Interviewer: The target is an AraC family transcriptional regulator from a Bacteroidales bacterium: MTKLYSKVLGLMEEKRPWLDGDFCVGQLAKRLFCSRSVLSKTINICSGHNFRWLVNYYRIIYAAALMKKDPYMKIEEVAKLSGFNTLPTFNSAFKLMMKERPSEYMARVREATLPRRLPSMSRGLRP

The starting nanobody is: EVQLVESGGGVVQPGGSLRLSCVASRIISDTDYIAWYRQTPGNQRDWLATIRDNGIKNYADSVKGRFTVSRDNAKNTVYLQMNSLRPEDTALYYCRDGLDLYWGQGTLVTVSS

Computed backbone of the complex, before any changes:
Amino acid sequence: MTKLYSKVLGLMEEKRPWLDGDFCVGQLAKRLFCSRSVLSKTINICSGHNFRWLVNYYRIIYAAALMKKDPYMKIEEVAKLSGFNTLPTFNSAFKLMMKERPSEYMARVREATLPRRLPSMSRGLRP
Amino acid sequence: EVQLVESGGGVVQPGGSLRLSCVASRIISDTDYIAWYRQTPGNQRDWLATIRDNGIKNYADSVKGRFTVSRDNAKNTVYLQMNSLRPEDTALYYCRDGLDLYWGQGTLVTVSS
Repeated sequence: MTKLYSKVLGLMEEKRPWLDGDFCVGQLAKRLFCSRSVLSKTINICSGHNFRWLVNYYRIIYAAALMKKDPYMKIEEVAKLSGFNTLPTFNSAFKLMMKERPSEYMARVREATLPRRLPSMSRGLRP
Repeated sequence: EVQLVESGGGVVQPGGSLRLSCVASRIISDTDYIAWYRQTPGNQRDWLATIRDNGIKNYADSVKGRFTVSRDNAKNTVYLQMNSLRPEDTALYYCRDGLDLYWGQGTLVTVSS
């Protein structure tokens, strides 16, 4: 069980099959030469979560890294590059994992990467 | 650094097909993915499709089922096969290496009767 789970994590990190929107537990079981039932049980016991959660964990970590590299990417592109087929599914997973909406996260990253801000002088208060 | 050059654009009738090429002037290396975009006048570039080193592909909903991305490693070339073309597919088409800051000149596709 622990040995199988280590193989799961190694495959997830090395081959990144979760980038494919069609990735499913059956494909993972086939690649690891085990049954879907054994695989699902192993993931649940070892991670405390189901297969979908584990896939979304990897996808959201990747999405957050994309946003840090380019905080001006369109959200659809980030979602699709991360393996999500639909924007609503991406938004739900992102909020679950990151505790904020993708747009809020991107806005925070933009603010963190700007040079020291000028005083708020856009309305006639400029020196 | 890898330099990508787009080609294969032209004029086609509605319902027609066209294959665009994205050729590296050097060996494609270190890139996680190559992506296709298009741009119409007055609009931002729209993402269309992505192909990764491991063969994973992703498509924008607007082109899924009509466009296919592929790679020929022997030729250091990525292709965009465009089928069932419509007048709204008229645009300047670009390929891009991951999140590279530079854009090529693009290749023009015109779909008109």

All structures and binding outcomes here are computed, and none has been tested experimentally.

Numbering sequentially along each chain, take R52I in the binder's CDR2. The arginine touches target L19, hydrogen-bonds to target Y62 and the L81 backbone, and sits near the target's similarly charged R16. True or false: R52I binds less tightly than the start.

Designer: True, far less tightly in the prediction, with no reliable pose. Isoleucine removes the charge conflict, but losing the hydrogen bonds probably costs more.

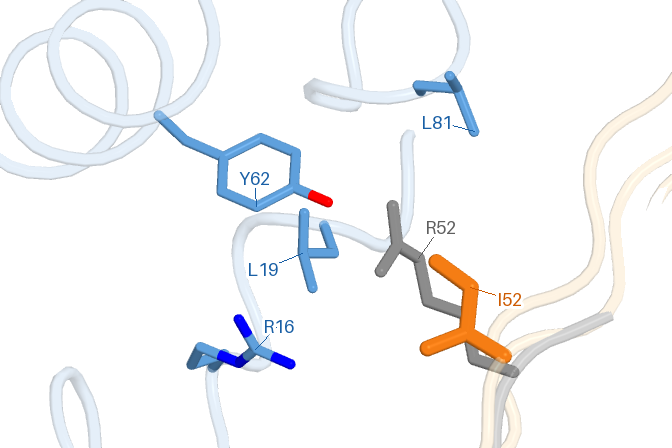
R52I overlaid on the earlier pose, with the old side chain gray, the new orange, and target R16, L19, Y62 and L81 blue. Throughout, dashed lines are the polar contacts of just the one model drawn; the description keeps to bonds found in a majority of the models.

Interviewer: D32I/R52M replaces that arginine along with CDR1's D32, which salt-bridges target R16. Is binding gained or reduced?

Designer: Greatly reduced, by prediction, and no convincing pose emerges. Both positions trade polar groups for hydrophobic ones, so either could be responsible.

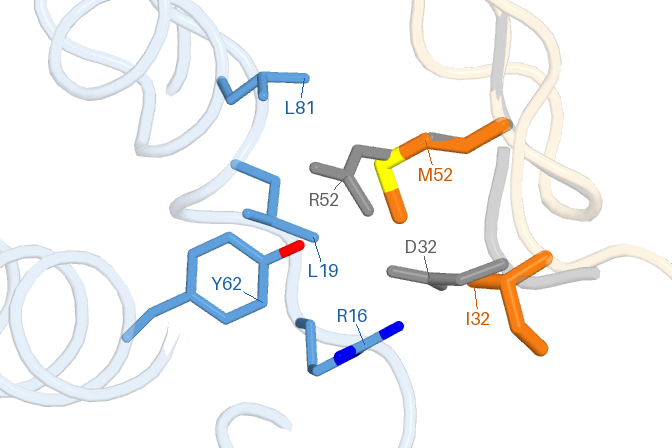
D32I/R52M overlaid on the earlier pose, near target R16, L19, Y62 and L81.

Interviewer: CDR2's N54 only grazes target K15. Does binding get worse or better with N54I?

Designer: Much worse, the model suggests, leaving the binder's placement uncertain. So faint a contact doesn't explain a loss that large.

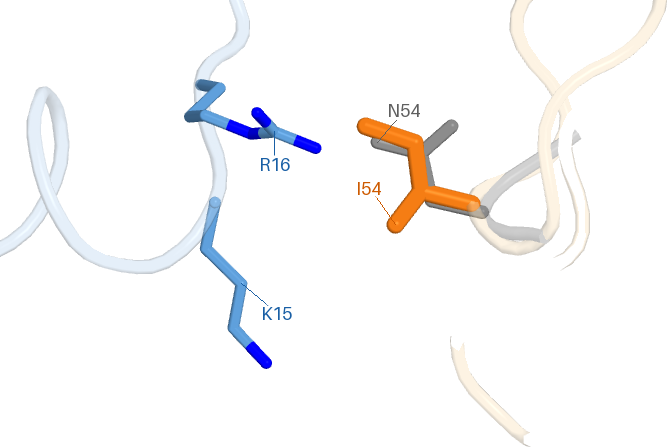
N54I overlaid on the earlier pose, near target K15 and R16.

Interviewer: D32I alone replaces the partner of target R16. True or false: it binds less tightly.

Designer: True, with a large predicted loss and no dependable pose. The salt bridge probably matters, since isoleucine offers arginine no opposing charge.

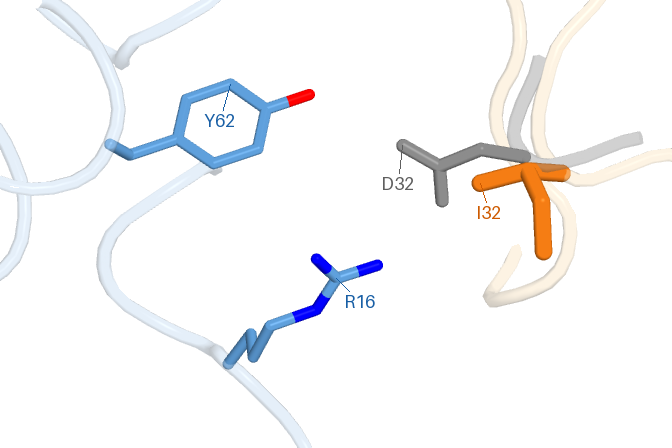
D32I overlaid on the earlier pose, near target R16 and Y62.

Interviewer: CDR2's I56 rests against target L19 and D20. Is binding gained or reduced with I56W?

Designer: Reduced, as modeled. Tryptophan touches the same residues, so its extra bulk may simply fit less comfortably.

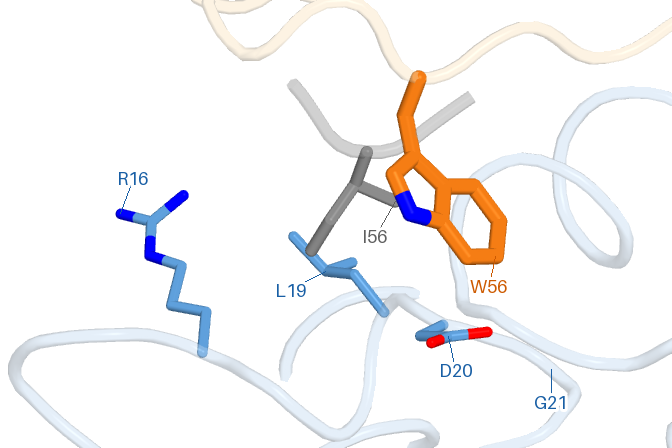
I56W beside target R16, L19, D20 and G21.

Interviewer: R52H/L99P changes the arginine bonded to target Y62 and L81, plus a CDR3 leucine lying against target K69 and M73. Does binding get worse or better?

Designer: Better, by prediction, and this becomes the running best. H52 keeps the bond to target L81's backbone and nestles against L19 and Y62, while the proline just brushes target K69. Binder Y33 now reaches target L66, binder W47 reaches target L81, and binder D53 salt-bridges target R16. Mostly neutral histidine may preserve hydrogen bonding without repelling R16, though neither substitution can be credited alone.

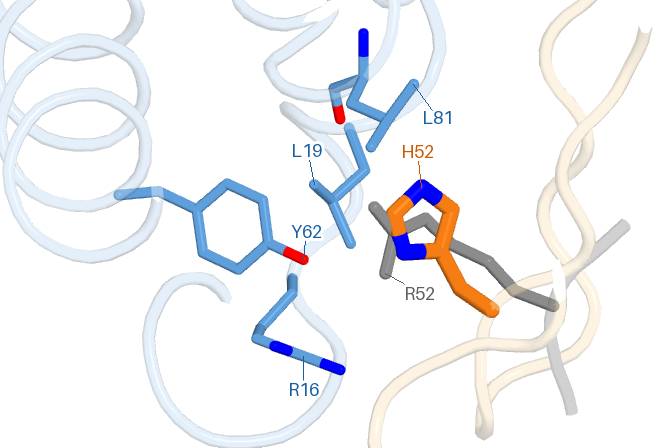
R52H beside target R16, L19, Y62 and L81.

Interviewer: Y33T/P99R replaces the CDR1 tyrosine against target L66 and L81, and the proline near target K69. True or false: it binds less tightly than the running best.

Designer: True; predicted binding falls steeply, with no trustworthy pose. Threonine may be too short to cover those leucines, but this pair doesn't separate the causes.

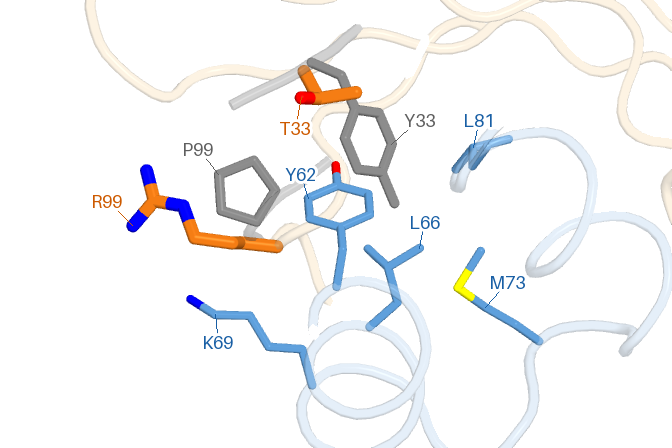
Y33T/P99R overlaid on the earlier pose, near target L66, K69 and L81.

Interviewer: CDR3's R96 forms a salt bridge with target D70. Is binding gained or reduced with R96W?

Designer: Sharply reduced, in the model. Tryptophan hardly reaches D70 and cannot complement its charge, which likely explains the loss.

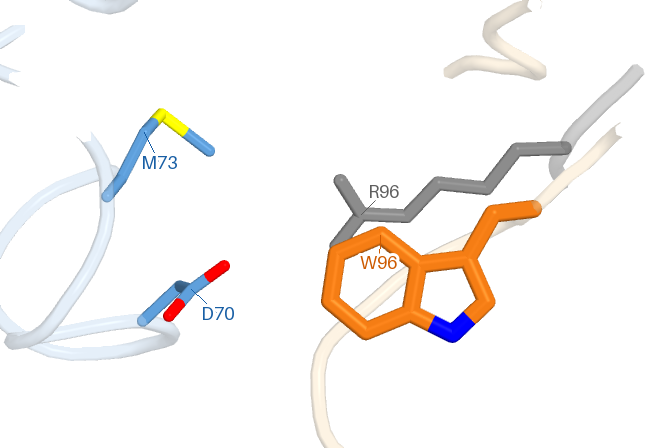
R96W beside target D70 and M73.

Interviewer: H52M/R96Y changes that same arginine and the histidine contacting target L19, Y62 and L81. Is binding worse or better?

Designer: Far worse, by prediction, and the pose is unresolved. Methionine cannot donate histidine's hydrogen bond, and tyrosine lacks arginine's charge. Both could contribute.

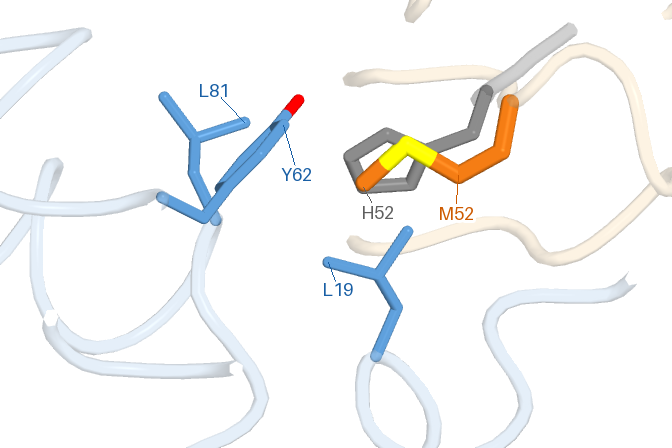
H52M beside target L19, Y62 and L81.

Interviewer: Binder I56 now touches target P17, L19 and D20. True or false: I56T binds less tightly.

Designer: False; predicted binding is roughly equal. Threonine retains the L19 and D20 contacts, which may suffice, although the P17 contact and binder N58's bond to target L19 disappear. The running best keeps isoleucine.

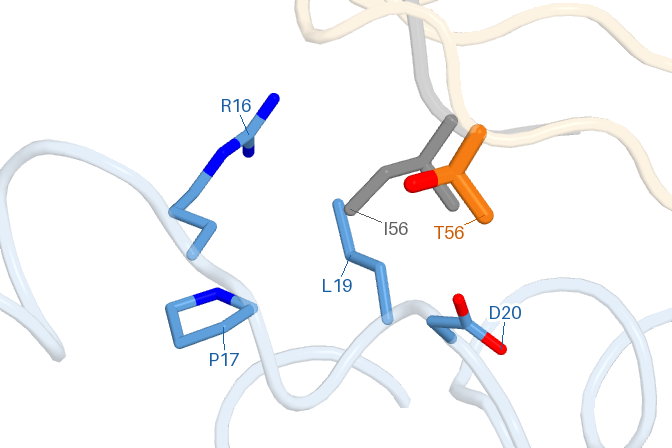
I56T beside target R16, P17, L19 and D20.

Interviewer: Binder D32 pairs with target R16 and now hydrogen-bonds to target Y62, while binder Y33 covers target L66 and L81. Is binding gained or reduced with D32Q/Y33L?

Designer: Heavily reduced, as computed, without a credible pose. Glutamine is polar but uncharged, and leucine is hydrophobic but lacks the ring, so either may be an inadequate stand-in.

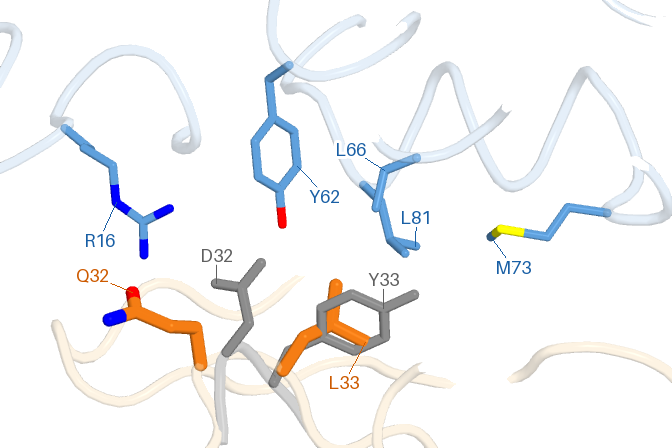
D32Q/Y33L overlaid on the earlier pose, near target R16, Y62, L66 and L81.

Interviewer: Binder N54 now hydrogen-bonds to target K15's backbone, and binder I56 lies along target P17, L19 and D20. Does N54E/I56R make binding worse or better?

Designer: It is expected to be much worse, and no clear placement emerges. New charges may suit this backbone bonding and close packing poorly, though their separate effects are unknown.

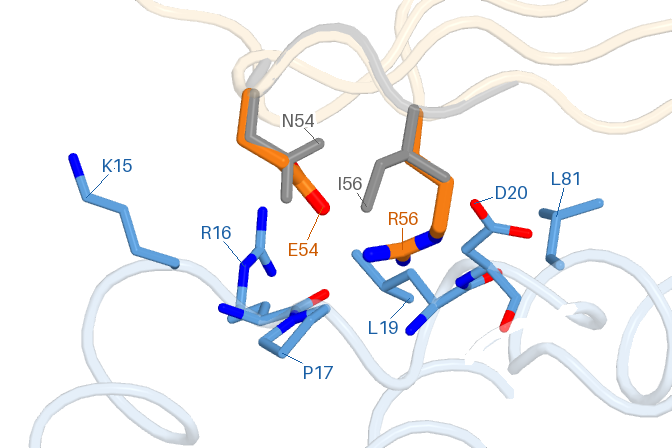
N54E/I56R overlaid on the earlier pose, near target K15, P17, L19 and D20.

Interviewer: P99R alone replaces the proline brushing target K69. True or false: it binds less tightly than the running best.

Designer: False; it is predicted to bind more tightly and is carried forward. Arginine also only skims K69, so the contacts don't explain the gain. The result does point to Y33T as the likely problem in Y33T/P99R.

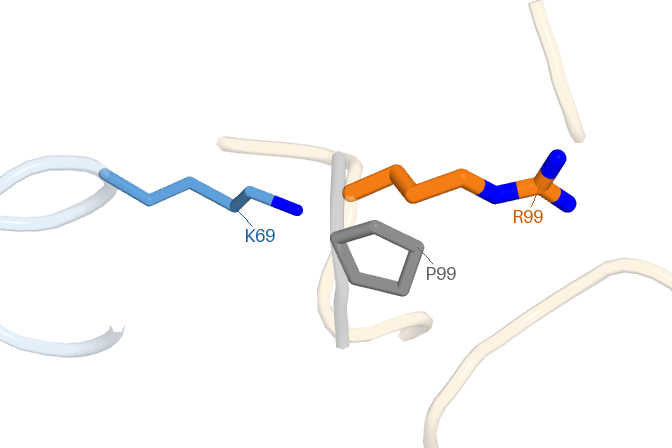
P99R beside target K69.

Interviewer: CDR2's N58 hydrogen-bonds to the backbones of target L19 and K80 and leans on K80. Is binding gained or reduced with N58A?

Designer: Neither; it is about unchanged in the model, and asparagine stays. Alanine keeps the K80 packing without either bond, suggesting those bonds add little overall.

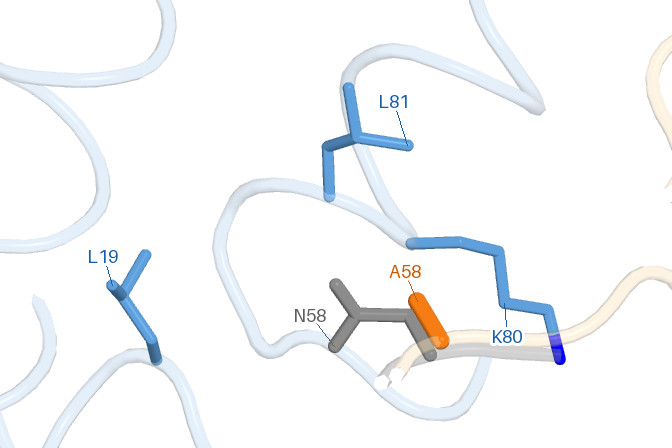
N58A beside target L19, K80 and L81.

Interviewer: CDR3's L101 sits against target D70. Does binding get worse or better with L101G?

Designer: Most likely neither, by prediction, so leucine remains. Glycine makes no lasting contact, and binder D32 loses its hold on target Y62. A new bond from binder G98's backbone to target K69 may compensate.

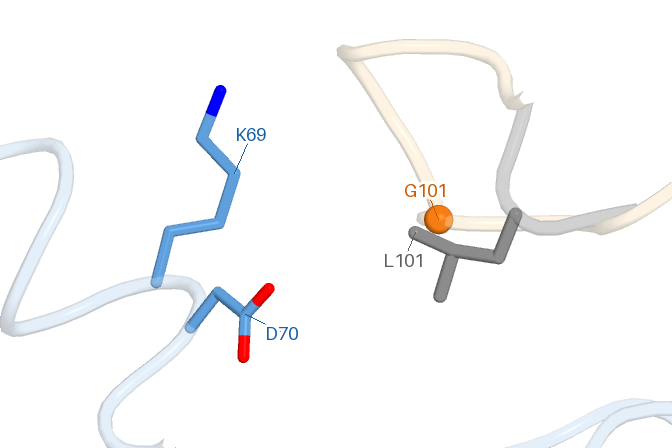
L101G beside target K69 and D70.

Interviewer: D53S/R99P changes the CDR2 aspartate salt-bridging target R16 and the arginine grazing target K69. True or false: it binds less tightly.

Designer: True, predicted binding weakens. Serine holds no stable contact, although proline packs against target K69 and binder N54 gains a bond to target R16's backbone. The lost salt bridge may hurt, but undoing P99R could account for the decline by itself.

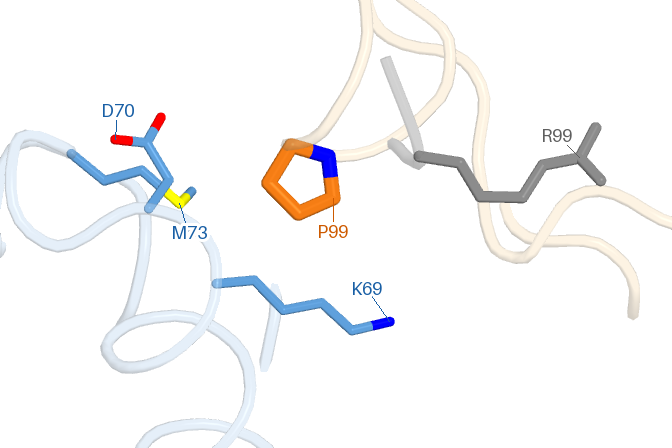
R99P with the old binder overlaid on the new pose, near target K69, D70 and M73.

Interviewer: Which design is best overall?

Designer: R52H/L99R, which has a confidently modeled interface and far better predicted binding than the start: EVQLVESGGGVVQPGGSLRLSCVASRIISDTDYIAWYRQTPGNQRDWLATIHDNGIKNYADSVKGRFTVSRDNAKNTVYLQMNSLRPEDTALYYCRDGRDLYWGQGTLVTVSS

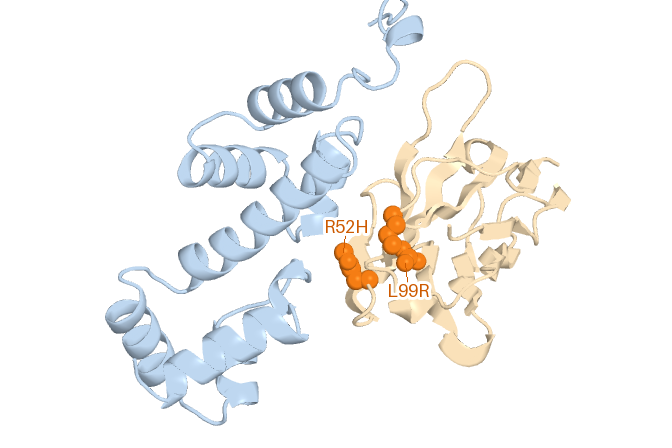
The final complex, with the target pale blue, the binder pale orange, and the side chains from R52H/L99R as orange spheres.

Interviewer: What does this target want from a binder?

Designer: The predictions favor complementary charges around a hydrophobic patch. Binder D32 and D53 meet target R16, and binder R96 meets target D70, with the clearest evidence at 32 and 96. They also favor an aromatic residue at binder 33 over target L66 and L81, and probably a neutral hydrogen-bond donor such as histidine at 52.

Elsewhere on the binder, they prefer asparagine at 54, a compact isoleucine or threonine at 56, and arginine over proline at 99, while 58 and 101 tolerate trimming. Framework Y37 and W47 contact target E77, and framework D46 and D61 pair with target K74 and K80, though no substitution tests them. The changes to avoid are hydrophobic replacements at binder 32, 52, 54 or 96, and tryptophan's bulk at 56.